# Mutating a nanobody against a Pseudomonas DUF4279 protein

The starting design was a nanobody (VHH) that sat against a mostly helical surface of a DUF4279 domain-containing protein from Pseudomonas.

Target sequence: MTTTGEVYFAMYGDNFEPDEVTAYIGLTATEIFRKGPRSPDAPLRRNSCWSVSNGRIESDLIDVYEMSEALVTRLAPFAAKIVEAKQKFNLRCVFQTVLWIDQDEEAPMPAIGFGLPVIDFIHIVGATIDIDTYRN

Starting design: QLQLVESGGGLVQAGGSLRLSCTASGSTNNMGWFRQGPGKEREFVAVINPSGTAAYYVDSVKGRFTISRDNAKNTLYLQMNSLKSEDTAVYYCAAILYYDELFAYWGKGTRVTVSS

All structures and binding changes were predicted computationally, and none was confirmed by measurement. Numbering is sequential along each chain and follows no antibody scheme.

The binder's Asn29, Asn30, Pro50 and Tyr99 gathered around target His123. Its Phe44, Val47 and Tyr56 covered a nonpolar patch formed by target Ala79, Ala80, Val83 and Ile124. Binder Leu102 and Phe103 lay against target Gln87, and binder Glu41 formed a salt bridge with target Lys88. Each variant was made from, and compared with, the best design so far, called the incumbent.

## I48Y and N49H

This variant greatly reduced predicted binding. Binder Ile48 had only grazed target Ile124, and Asn49 had grazed target Asp120, His123 and Ile124. No reliable pose emerged afterwards, perhaps because the bulkier rings disturbed the nanobody's own packing.

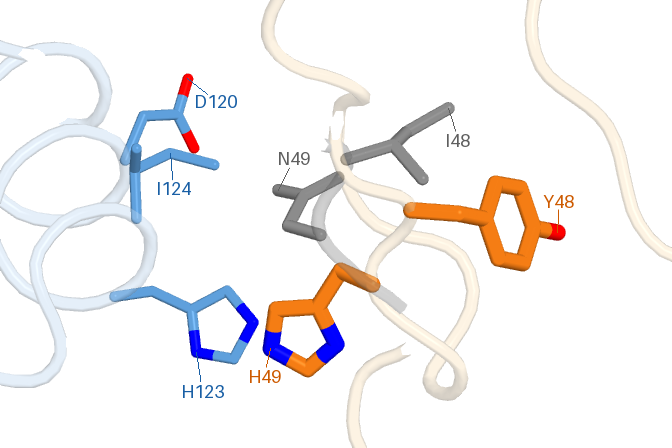
I48Y and N49H are shown near target Asp120, His123 and Ile124, with old side chains gray, new ones orange and target residues blue. In every panel, a dashed line is a polar contact in that particular model; the text follows the consensus of the predictions, so the two can differ.

## D100Y

The modelled effect of D100Y was improved target engagement. Binder Asp100 had lacked a steady partner, whereas Tyr100 made a backbone hydrogen bond to target Lys86, and binder Asn30 gained a hydrogen bond to target His123. Since aspartate has the same backbone atoms, tyrosine may have helped by settling the loop. This variant became the incumbent.

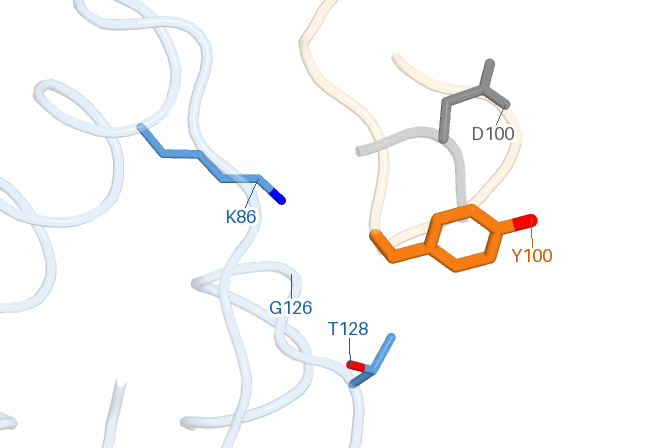
D100Y is shown near target Lys86, Gly126 and Thr128, with the old binder laid onto the new pose.

## I96G and Y100D

According to the prediction, these mutations made the binder far worse at holding the target. Binder Ile96 had made no steady contact, Tyr100 had bonded to target Lys86, and the variant could not be placed with confidence. Asp100 had allowed a pose in the starting design, so Gly96 probably contributed, perhaps by loosening the loop.

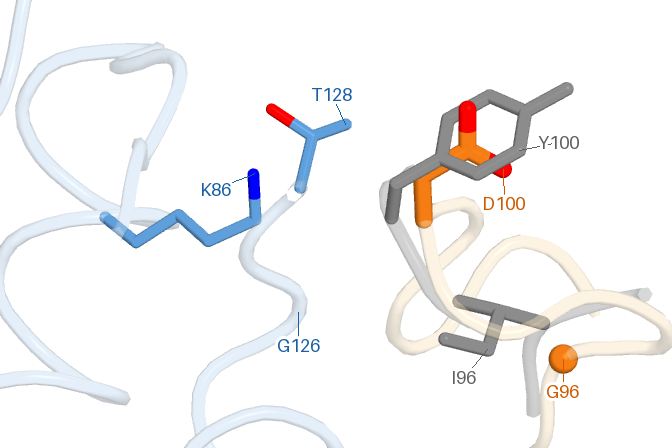
I96G and Y100D are shown with target Lys86, Gly126 and Thr128.

## P50Y and Y56T

This pair did essentially nothing to predicted binding and was not kept. Binder Tyr50 only brushed target His123, where proline had rested. The smaller Thr56 retained target Ala79 but exchanged Ile124 for Ala80. New contacts may have compensated: binder Asn49, Ala54 and Glu101 reached target His123, Ile124 and Lys86, respectively.

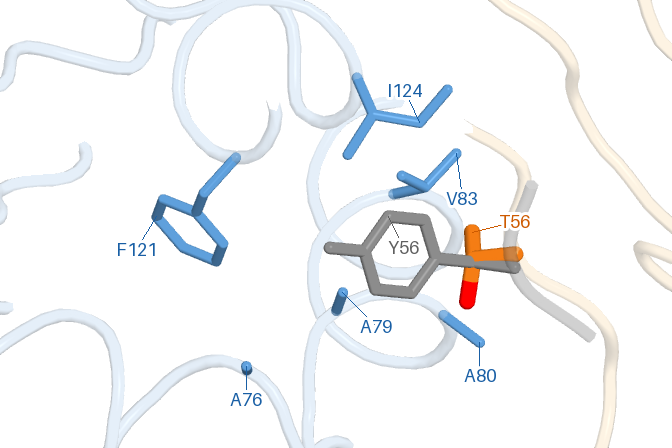
Y56T is shown with target Ala79, Ala80, Val83 and Ile124.

## Y100R

Computed engagement fell sharply with Y100R. Binder Tyr100 had bonded through its backbone to target Lys86, but the arginine variant found no dependable pose. A positive charge beside that lysine may have been repelled.

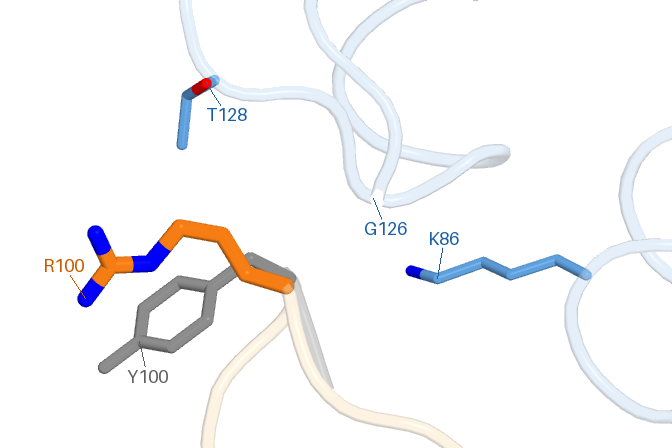
Y100R is shown beside target Lys86, Gly126 and Thr128.

## A54V and A104D

These mutations were predicted to make the binder better at holding the target. Binder Val54 lay against target Asp120, as alanine had, while position 104 remained without a steady partner. Binder Glu101 gained a backbone hydrogen bond to target Lys86. Valine's extra nonpolar bulk may have improved the fit, but neither mutation was tested alone. Both entered the incumbent.

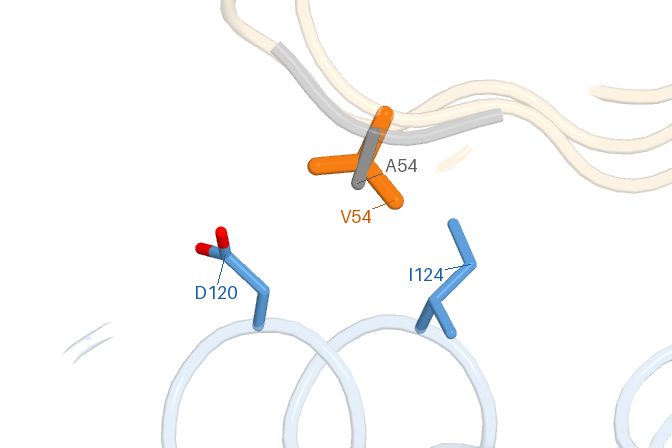
A54V is shown with target Asp120 and Ile124.

## Y99V and Y100H

This variant greatly weakened predicted binding. Binder Tyr99 had touched target His123 and Gly126 and hydrogen-bonded to the backbone of Ala127. Valine, short and without a hydroxyl, kept only His123. Binder His100 still met target Thr128 but lost the backbone bond to Lys86. Either loss could have mattered, and a new bond from binder Asn30 to the target Ile124 backbone did not compensate.

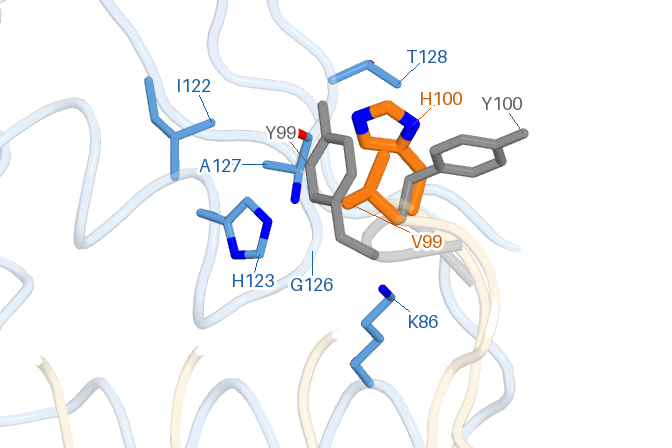
Y99V and Y100H are shown with target Lys86, His123, Gly126, Ala127 and Thr128.

## Y56L and D104N

The computed effect of this pair was improved engagement. Binder Leu56 covered target Ala79, Ala80 and Ile124, as tyrosine had, and Asn104, like aspartate, made no steady contact. The contacts therefore did not explain the gain, which might reflect leucine's fit to a nonpolar patch or the removal of a charge. Both mutations were carried forward.

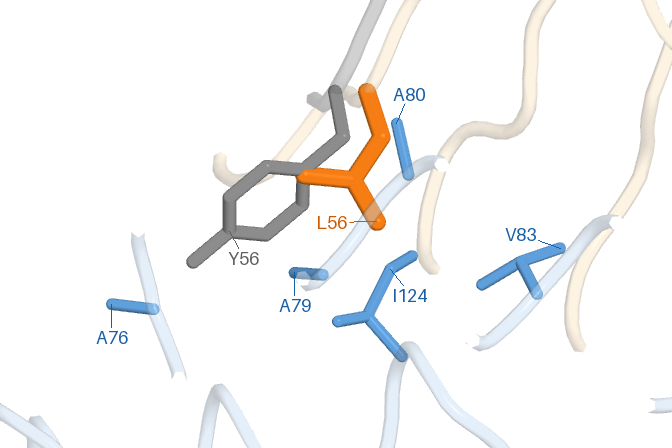
Y56L is shown with target Ala79, Ala80, Val83 and Ile124.

## N30Y and F103G

In the prediction, this variant held the target far less well. Binder Asn30 had hydrogen-bonded to the side chain and backbone of target His123, while Phe103 had leaned on target Gln87 and made a backbone bond to it. No trustworthy pose remained. Crowding by tyrosine or loss of the phenyl ring could each have been responsible.

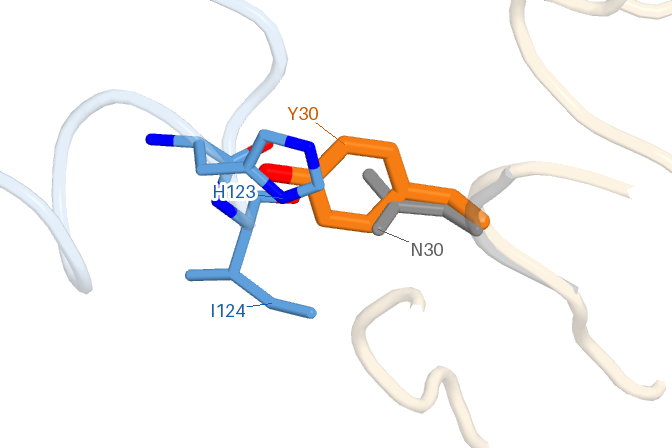
N30Y is shown near target His123 and Ile124, with the variant laid onto the earlier design's pose.

## P50N and E101W

These mutations greatly reduced expected binding. Binder Asn50 still touched target His123, and Trp101 kept the backbone bond to target Lys86, so the contacts left the drop unexplained. Proline's rigidity or glutamate's negative charge near the lysine may have been useful.

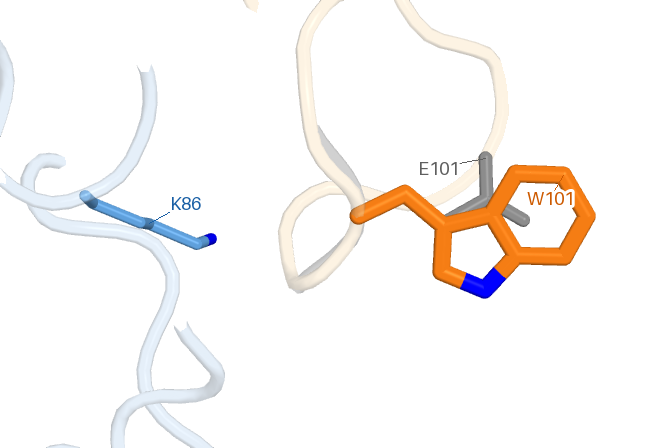
E101W is shown beside target Lys86.

## I48R and Y99I

Modelled engagement declined with this pair. Binder Arg48, like isoleucine, only skimmed target Ile124. Binder Ile99 retained target His123 and Gly126 but neither touched nor bonded to Ala127, and binder Tyr100 lost its bond to target Lys86. Binder Asn49 and Thr53 gained contacts with target His123 and Asp120, respectively. The missing tyrosine hydroxyl was a plausible cause, although arginine's part was not isolated.

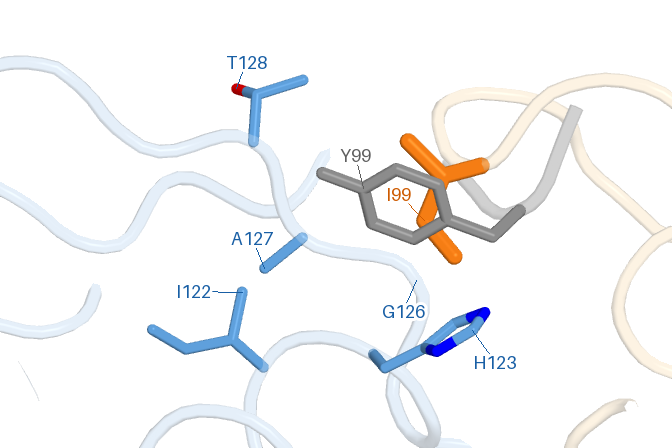
Y99I is shown with target His123, Gly126 and Ala127.

## N29F

According to the prediction, N29F made the binder far worse at holding the target. Binder Asn29 had hydrogen-bonded to target His123, whereas phenylalanine merely rested against it. Binder Asn30 lost its bond to that histidine's side chain and gained one to the target Ile124 backbone, while binder Tyr99 exchanged target His123 and Gly126 for Thr128. A single bulky group had apparently rearranged the polar network.

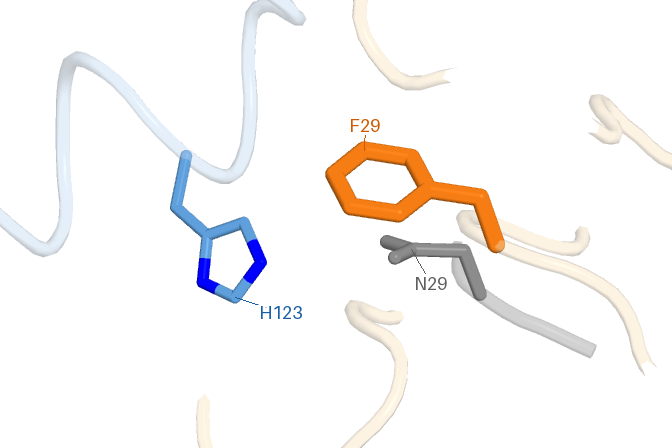
N29F is shown beside target His123.

## L56Y and Y100D

These reversions sharply lowered predicted binding. Binder Tyr56 covered the same target residues as leucine, but Asp100 lost target Lys86 and Thr128. Despite some gains elsewhere, binder Asn30, Val54 and Tyr99 also lost contacts. This pattern suggested position 100 as the larger cause, without isolating it.

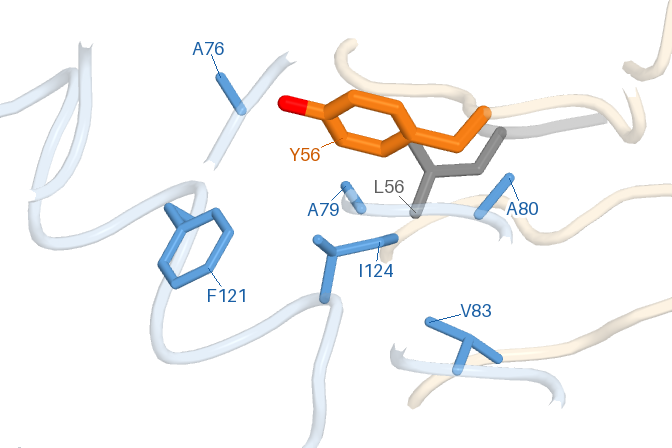
L56Y is shown with target Ala79, Ala80, Val83 and Ile124.

## Y99Q and F103T

The computed effect here was a large loss of engagement. Binder Tyr99 had spanned target His123, Gly126 and Ala127, and Phe103 had covered target Gln87. The variant could not be positioned reliably, possibly because smaller polar side chains could not replace those broad aromatic surfaces.

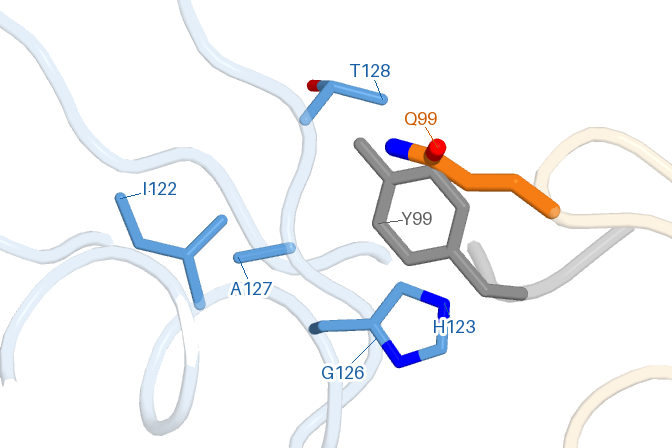
Y99Q is shown near target His123, Gly126 and Ala127, with the variant superimposed on the earlier design's pose.

## N30Y and L102Q

This variant was predicted to hold the target far less well. Binder Asn30 had bonded to target His123, and Leu102 had nestled against target Lys86, Gln87 and Asn90. As with the earlier N30Y variant, no convincing pose emerged. That cast suspicion on Tyr30, although losing leucine's nonpolar packing could also have contributed.

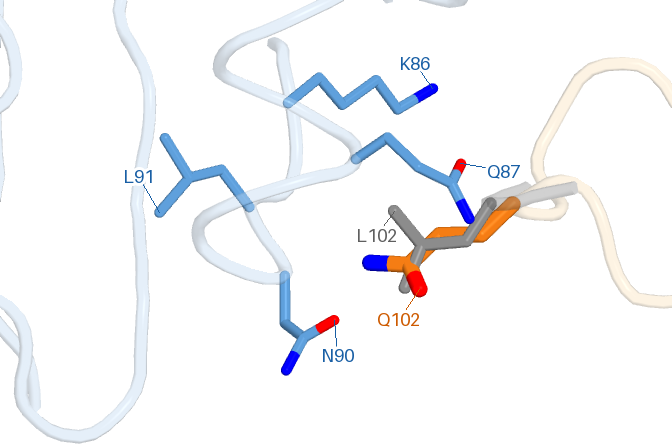
L102Q is shown near target Lys86, Gln87 and Asn90, with the variant superimposed on the earlier design's pose.

## The resulting design and what the target favored

The best design overall was the Y56L and D104N variant. It differed from the start by A54V, Y56L, D100Y and A104N, and was predicted to bind far better, with a confidently modelled interface.

Final design: QLQLVESGGGLVQAGGSLRLSCTASGSTNNMGWFRQGPGKEREFVAVINPSGTVALYVDSVKGRFTISRDNAKNTLYLQMNSLKSEDTAVYYCAAILYYYELFNYWGKGTRVTVSS

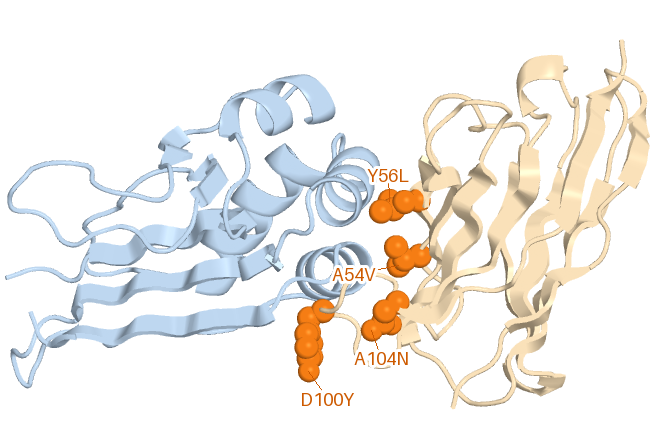
The whole final complex is shown with the target pale blue, the binder pale orange and the side chains changed from the start as orange spheres.

Around target His123, the predictions favored small hydrogen-bonding side chains at binder positions 29 and 30, with Tyr99 reaching the target Ala127 backbone. On the nonpolar patch they favored hydrophobic binder residues, with Val54 and Leu56 joining the unchanged Phe44 and Val47. Along target Lys86 and Gln87, they favored a binder loop with tyrosine at 100, backbone hydrogen bonds from 100, 101 and 103, and nonpolar bulk at 102 and 103.

The clearest choices to avoid were phenylalanine at binder position 29 and arginine or aspartate at 100, each compared in isolation. Paired mutations argued less directly against bulk at 30 or 48, glycine at 96, and removing the aromatic rings at 99 and 103.